# Antibody replacements at the surface of NifX

The target is NifX from a Nitrospinota bacterium, a protein associated with nitrogen fixation. The binder is an antibody Fv.

Target sequence: MRVAFATKDGVSVNDHFGWARDFLLYDVSADGTSKAGKITFDGGELDERGNDDKLSGKIDALAGCHIVYSEAIGGSAAARLTNRKILPMVARDERSITGILDMVKTALSGPTPPWLRKITQTSDPSRFDRFDEEDGD

Starting heavy (VH) and light (VL) sequences: VH: EVQLQQSGPELEKPGASVKISCKASGYIFIFIDMNWVKQSNGKSLEWIGNIYPEDGETSYNQKFKGRATLTVDKSSSTAYMQLKSLTSEDSAVYYCARTSPLGFELGYWGQGTTLTVSS VL: DIQMTQSPASLSASVGETVTITCRASKNIKKYLAWYQQKQGKSPQLLVYNANKLAEGVPSRFSGSGSGTQFSLKINSLQPEDFGSYYCQHLDSDQITFGGGTKLEIK

Structure prediction before any mutation:
């Protein structure tokens, strides 16, 4: 699975989703983690209440990620990530990228929660299409 | 802030059905499993089942399979648990509880709904 | 299926004492165990997850330990608000299993 991290320093989740310029991407499995890349945005005046054009571009670029970690996220951005089957997470007790990656690896190494199993199953595009097209179902 | 608000107390007769609601707020309802738990007075907690709201897929404790039905309404972020063919043994407090995103621990619980099945 | 055996079923202790509650799994569950506290008339609250990680806001006088089949919850220097019931919990293949509970009463 692929996890993105909003980060200012490359080691901690310390940026707000809407204002973040840098996202580090990692691939995680039960066997380990590996860097998958970095996405950089011009961190202009993103406004989670109404400036949809810049927020849409950010969300589109994060397509293919299963989870996005940030220090904070507004309700509009969170809802839009959810509509794309991307789980927005807020870093709370564990804020280090390596610590969070260990938590995700641990979750994948044992009994897997139903939602996490379904995210990894969504490598089937036809299943995703059926869900993405059904409002309110 | 995550909140789970359950419907009020229920009084039913043996053989009836009951439907308990759980309205969720403060998180993304469709991506996190909702669980239902029974607690009888002076007894251990019993898991009834769960539902993944995005696709409605359910899992049930065998004890409740065929009697309990879990559903969701995505537009209102509300989960429901229906229990049929009530007996006095169904008199209990029923909780909804949200699974943590990366684990199976139940991090957030509703306030509970008391069901009384009169003899 | 995994059975969770919790002991003792009840325990009396005084404020300031240290107590330990145990939970045994019928199979190796690695570290995938949680602990809950339930005060009289309230919903259960998560205390510990993954055997030894404290949930947000839980005082450091609580600690979890163990792996495999045997797990413990330790409460150092009991406070008046610590009295109530305690439950362990594990998940097995989309099934949630609770221990029988331990009632912790003031002596």
């Amino acid at each position: 699975m692929r996890v993105a991290f909003a980060t200012k320093d490359g080691v901690s989740v310390n940026d707000h989703f809407g204002w973040a310029r840098d996202f580090l991407l990692y691939d995680v499995s039960a066997d380990g983690t590996s860097k998958a890349g970095k996405i950089t945005f011009d961190g202009g005046e993103l406004d989670e209440r109404g400036n949809d054009d810049k927020l849409s571009g950010k969300i589109d670029a994060l397509a293919g990620c299963h989870i996005v970690y940030s220090e904070a996220i507004g309700g509009s951005a969170a809802a839009r990530l959810t509509n794309r089957k991307i789980l927005p997470m807020v870093a709370r007790d564990e804020r280090s990228i390596t610590g969070i990656l260990d938590m995700v690896k641990t979750a994948l190494s044992g009994p897997t929660p139903p939602w996490l199993r379904k995210i990894t199953q969504t490598s089937d595009p036809s299943r995703f299409d059926r869900f993405d097209e059904e409002d309110g179902d | 802030e995550v909140q789970l608000q359950q419907s009020g107390p229920e009084l039913e007769k043996p053989g009836a059905s009951v439907k308990i609601s759980c309205k969720a707020s403060g998180y993304i309802f469709i991506f996190i499993d909702m669980n239902w738990v029974k607690q009888s007075n002076g007894k251990s907690l019993e898991w009834i089942g769960n539902i993944y709201p995005e696709d409605g897929e359910t899992s049930y404790n065998q004890k409740f399979k065929g009697r309990a039905t879990l559903t969701v309404d995505k537009s209102s972020s509300t989960a429901y648990m229906q229990l049929k063919s009530l007996t006095s043994e169904d008199s209990a407090v029923y909780y909804c509880a949200r699974t943590s995103p990366l684990g199976f621990e139940l991090g957030y619980w509703g306030q509970g709904t008391t069901l009384t099945v009169s003899s | 299926d995994i059975q969770m055996t919790q002991s003792p079923a009840s325990l009396s202790a005084s404020v300031g004492e240290t107590v330990t509650i145990t939970c045994r799994a019928s199979k190796n569950i690695k570290k995938y165990l949680a602990w809950y506290q339930q005060k009289q008339g309230k919903s259960p609250q998560l205390l510990v997850y993954n055997a030894n990680k404290l949930a947000e806001g839980v005082p450091s006088r609580f600690s979890g330990s163990g792996s495999g089949t045997q797990f413990s919850l330790k409460i150092n220097s009991l406070q008046p608000e610590d009295f109530g019931s305690y439950y362990c919990q594990h998940l097995d293949s989309d099934q949630i299993t609770f221990g029988g509970g331990t009632k912790l009463e003031i002596k």

The site includes a hydrophobic patch around M89, M103, V104 and W115, a proline-rich stretch from G110 to P114, and the basic residues K85, R117 and K118. Numbering runs sequentially along each chain, not by an antibody scheme. Antibody residues are labelled heavy or light, and unlabelled residues belong to NifX.

All structures and binding effects here are computed predictions, not experimental measurements. Each trial is built on and compared with the reference, the best design up to that point.

## Trial 1: heavy L102V

Heavy L102V reduces predicted binding. In the reference, this CDR-H3 leucine lies against M103, V104 and W115. Valine is also hydrophobic, but shorter and branched close to the backbone, so it probably cannot reach as far into the patch. The variant has no reliable placement, and the leucine stays.

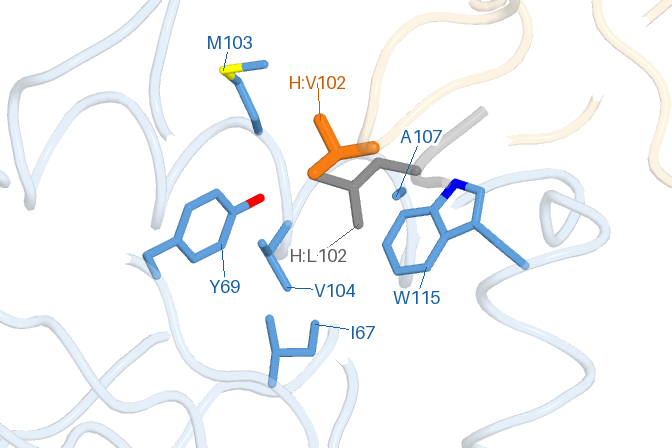
Heavy L102V near M103, V104 and W115, with the old side chain gray, the new one orange and target residues blue. In every panel, a dashed line is a polar contact in that particular model; the text counts only contacts that most of the models share.

## Trial 2: heavy F104P

The calculation favors heavy F104P. The phenylalanine only grazes P111 and P113, whereas proline sits against P111. Its compact ring may fit this surface better and restrain CDR-H3. Light S93 also gains a hydrogen bond to R117, and light Y32 trades its bond to the G110 backbone for one to that of S109. This variant becomes the reference.

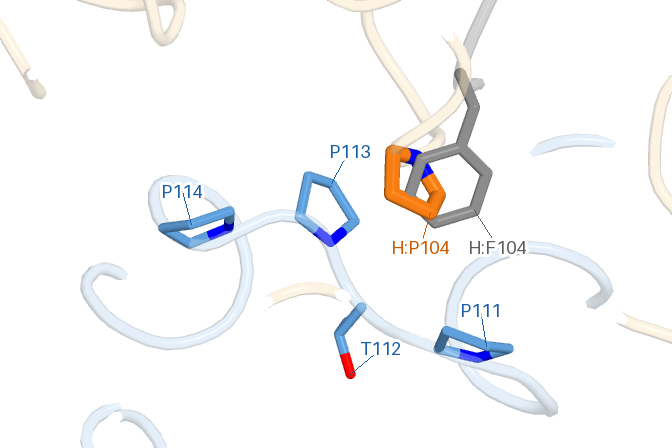
Heavy F104P beside target residues P111 to P114.

## Trial 3: light D92W

With light D92W, predicted binding is essentially unchanged. The CDR-L3 aspartate brushes F131, and the tryptophan merely brushes P111, so the large ring finds little to cover. Small shifts elsewhere include weaker packing at L87 and M103 and a gain at T82. The position appears peripheral, and the aspartate is kept.

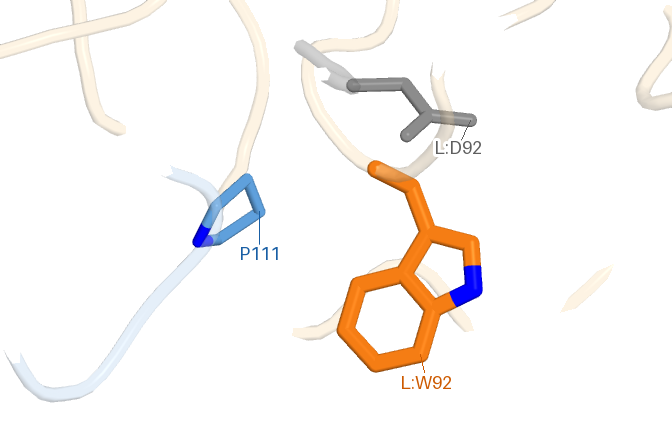
Light D92W shown with P111.

## Trial 4: heavy D33N and heavy S100R

Together, heavy D33N and S100R are predicted to destabilize the complex. In the reference, heavy D33 rests on P114 and heavy S100 lies just within reach of W115. The variant's position is too uncertain to assign contacts. A long, charged arginine might crowd this spot, but the loss of the aspartate could also matter. Neither replacement is retained.

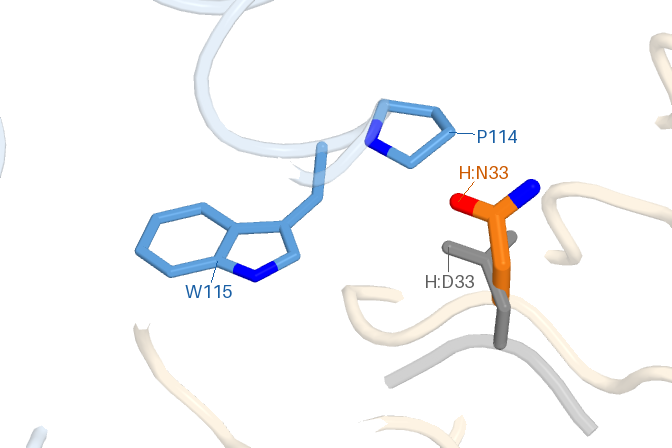
Heavy D33N next to P114 and W115.

## Trial 5: light D92Y and light D94I

Light D92Y with D94I is predicted to be severely damaging, and the pair is dropped. No dependable pose emerges. Light D94 forms a salt bridge with R117 that isoleucine cannot make. Since light position 92 tolerates tryptophan, the missing bridge is the likelier cause, although neither replacement is tested alone.

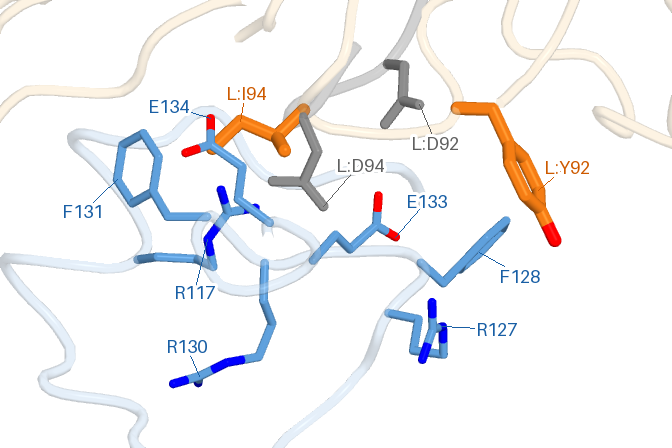
Light D92Y and D94I with R117, F128 and F131 among the surrounding target residues.

## Trial 6: heavy D33Q and light Y32W

Predicted binding improves with heavy D33Q and light Y32W. Glutamine preserves the contact with P114 while offering a longer, neutral side chain. Tryptophan gives up the tyrosine's hydrogen bond to the S109 backbone, but still covers G110 and P111 and extends to T106. Heavy I28 loses touch with A78. Either replacement could supply the benefit, and both enter the reference.

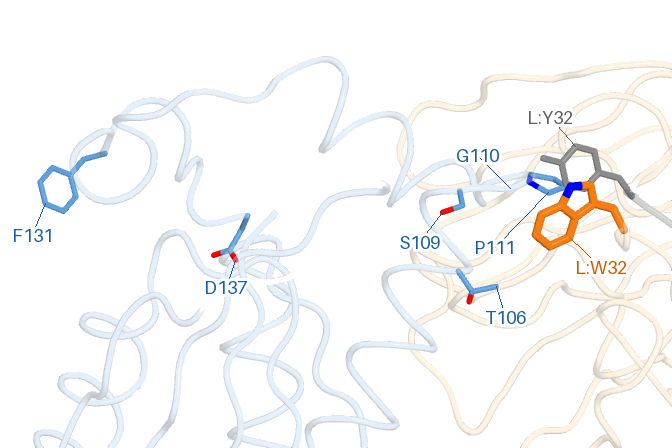
Light Y32W alongside T106, S109, G110 and P111.

## Trial 7: heavy I28G and heavy P101L

The combination of heavy I28G and P101L is predicted to stabilize the complex. Glycine surrenders the isoleucine's packing on T82 and P88. At heavy position 101, leucine keeps the contact with M89 and the backbone hydrogen bond to W115, and now also packs against that tryptophan.

The neighbors rearrange: heavy I30, F31 and I32 gain contacts with K85, I86 and W115, respectively, while heavy Y52 and L102 lose theirs with W115. Better filling of the hydrophobic patch is plausible, but so is a benefit from letting CDR-H1 resettle. Both replacements carry forward.

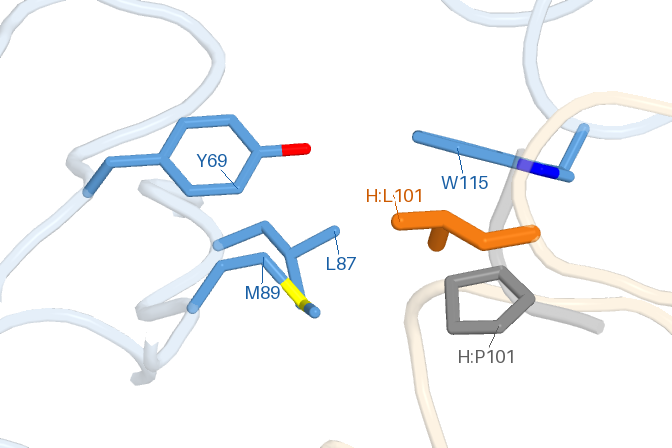
Heavy P101L among Y69, L87, M89 and W115.

## Trial 8: heavy Y52D and light L91R

Heavy Y52D paired with light L91R is strongly disfavored by the calculation. Heavy Y52 packs against K118, and light L91 sits at the edge of P111. Aspartate might seem a good partner for lysine, but it removes the ring and adds charge to an already acidic CDR-H2. Arginine, meanwhile, brings charge near a nonpolar proline. Without a trustworthy pose these remain possibilities, and the reference stands.

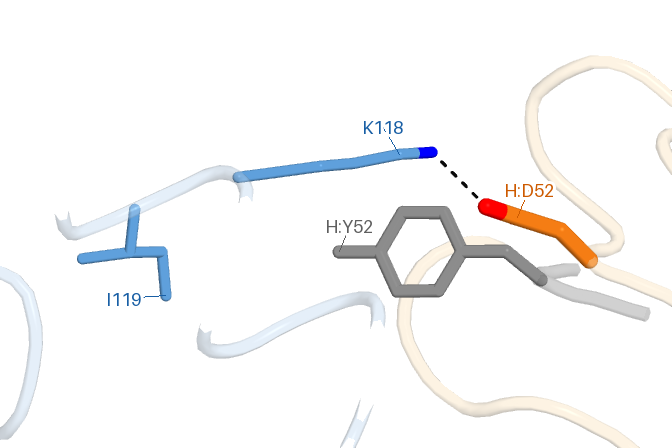
Heavy Y52D near K118 and I119.

## Trial 9: heavy E57R and light D92I

Predicted binding falls sharply with heavy E57R and light D92I. The glutamate's salt bridge to K118 gives way to two positive charges close together. Light position 92 remains marginal, skimming F128 instead of P111. The antibody shifts, losing the packing of heavy I30 and E54 on K85 and the hydrogen bond from light S93 to the T112 backbone. Repulsion is the most natural reading, though the charge reversal is not isolated. Both replacements are discarded.

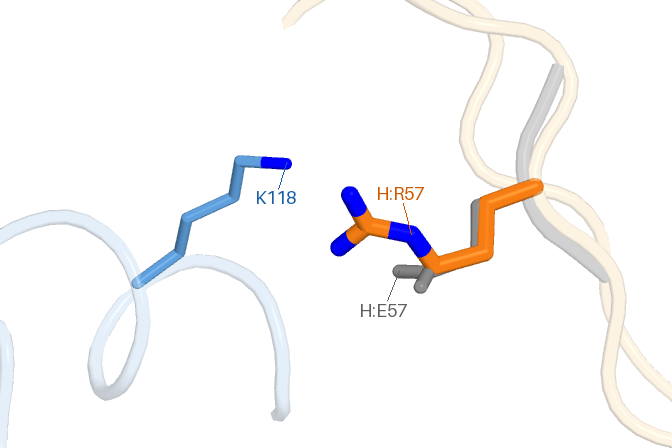
Heavy E57R shown with K118.

## Trial 10: heavy Y52F and heavy L102T

The calculation disfavors heavy Y52F with L102T. Phenylalanine retains the packing on K118. Threonine keeps the leucine's contacts with M103 and A107 and adds T106, but it is smaller and more polar. Heavy Q33 gains a hydrogen bond to the P114 backbone and heavy E54 reaches T82, while heavy I30 loses T82 and K85, and heavy F31 loses K85.

As with valine, a short, branched residue at heavy position 102 may fill the patch poorly, although the tyrosine's missing hydroxyl could contribute. The reference is unchanged.

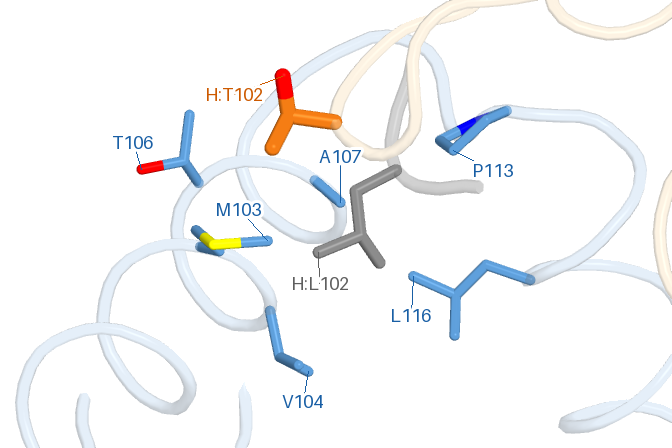
Heavy L102T facing M103, V104, T106 and A107.

## Trial 11: light I96S

On its own, light I96S greatly reduces predicted binding. The isoleucine has no persistent contact with NifX and the variant has no well-defined pose, so target contacts do not explain the result. This part of CDR-L3 commonly lies against the heavy domain, where a small polar residue could weaken support for the binding loops. Isoleucine stays.

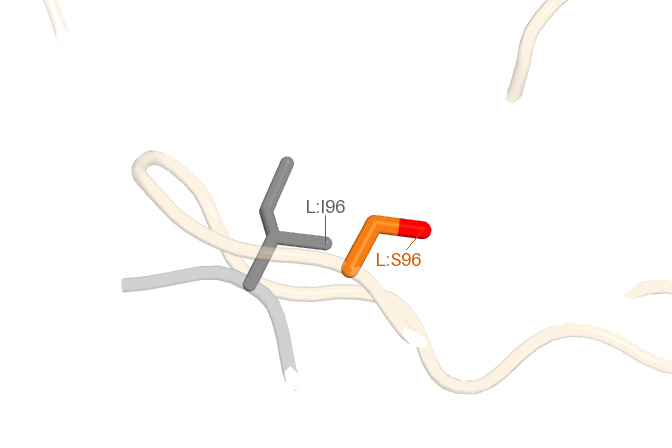
Light I96S, with no target residue close enough to be drawn.

## Trial 12: light W32M and light L91G

Light W32M and L91G together are predicted to destabilize the complex severely. In the reference, the tryptophan covers G110 and P111, with the leucine at the margin of P111. Flexible methionine lacks a flat face, and glycine removes a side chain altogether, which could leave this loop poorly cradled. The variant cannot be placed with confidence and is set aside.

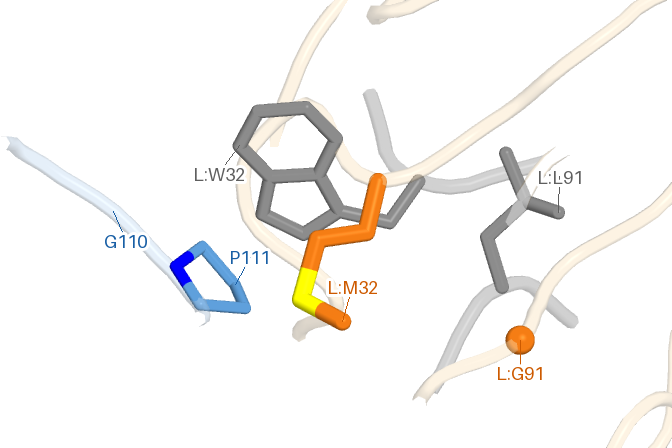
Light W32M and L91G around G110 and P111.

## Trial 13: heavy Q33K and light S93K

A large loss of predicted binding follows heavy Q33K and light S93K. In the current reference, heavy Q33 packs on P114 and W115 and hydrogen-bonds to the W115 backbone. Light S93 bonds to the T112 backbone and lies against R117. Lysines could disturb these close fits while adding positive charge near R117 and K118, but no reliable pose shows which matters more. Neither is kept.

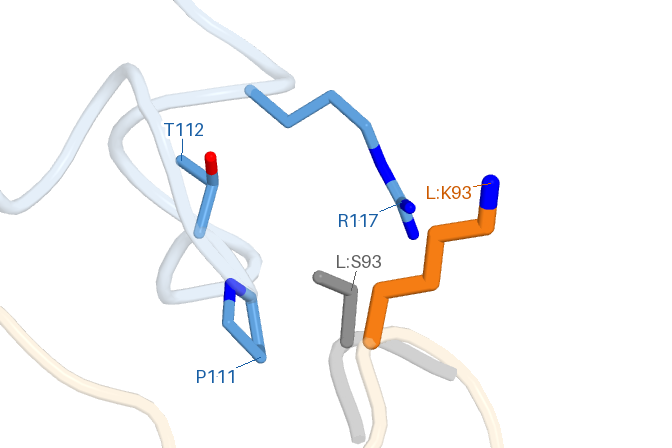
Light S93K near P111, T112 and R117.

## Trial 14: heavy L106F and light W32Y

Heavy L106F with light W32Y is predicted to be advantageous. Neither leucine nor phenylalanine at heavy position 106 makes a lasting target contact, and the restored tyrosine covers G110 and P111 as tryptophan does. The differences lie nearby: heavy P104 gains packing on T112, light N50 on P111 and light S93 on P114, while heavy I30 loses K85. Altered packing within the antibody may seat it better on the proline-rich stretch, though the two replacements cannot be separated. Both are kept.

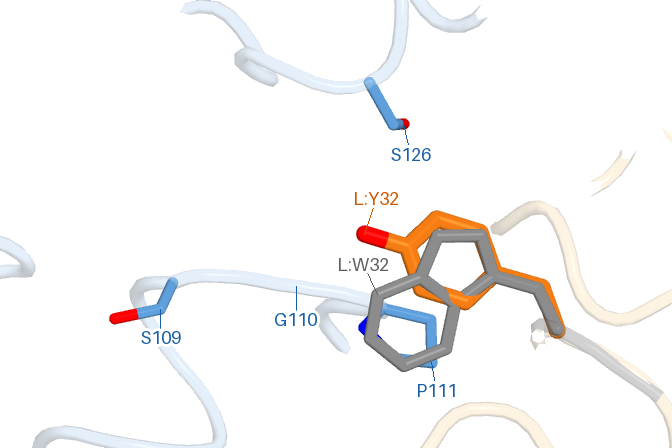
Light W32Y beside S109, G110 and P111.

## The resulting design

The trial 14 variant is the best overall, with a confidently modelled interface and predicted binding greatly improved over the start. It carries heavy I28G, D33Q, P101L, F104P and L106F, and its light chain is back to the starting sequence.

Final sequences: VH: EVQLQQSGPELEKPGASVKISCKASGYGFIFIQMNWVKQSNGKSLEWIGNIYPEDGETSYNQKFKGRATLTVDKSSSTAYMQLKSLTSEDSAVYYCARTSLLGPEFGYWGQGTTLTVSS VL: DIQMTQSPASLSASVGETVTITCRASKNIKKYLAWYQQKQGKSPQLLVYNANKLAEGVPSRFSGSGSGTQFSLKINSLQPEDFGSYYCQHLDSDQITFGGGTKLEIK

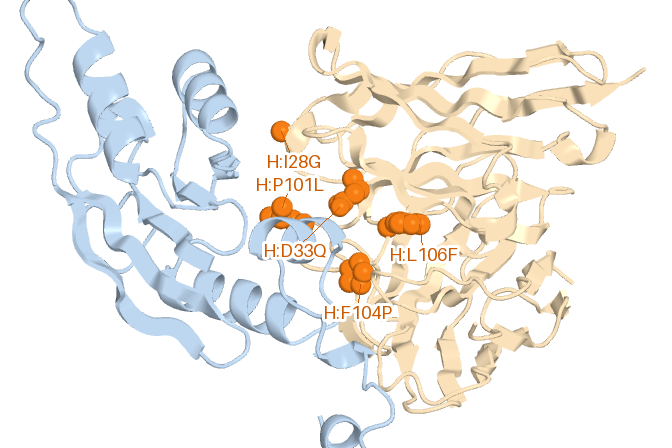
The whole final complex, with NifX pale blue, the antibody pale orange and side chains that differ from the start as orange spheres.

## What NifX wants from a binder

The predictions favor a hydrophobic center, with heavy L101 on M89 and W115, heavy L102 on M103, V104 and A107, and heavy F31 against T82 and K85 to P88. Along the proline-rich stretch they favor compact heavy P104, an aromatic ring at light position 32, and neutral heavy Q33 and small light S93 as hydrogen-bonding partners. Of the retained replacements, only heavy F104P is shown to help alone.

Around this center, the favored designs match basic residues with acids: heavy E54 for K85, heavy D55 and E57 for K118, and light D94 for R117. They also keep the ring of heavy Y52 against K118.

The calculations argue against shortening heavy L102 or putting a small polar residue at light position 96, even though the latter lies away from the target. With the caution due to paired replacements, they also argue against removing the salt bridges, stripping side-chain bulk from around P111, or adding positive charge to the loops facing this site.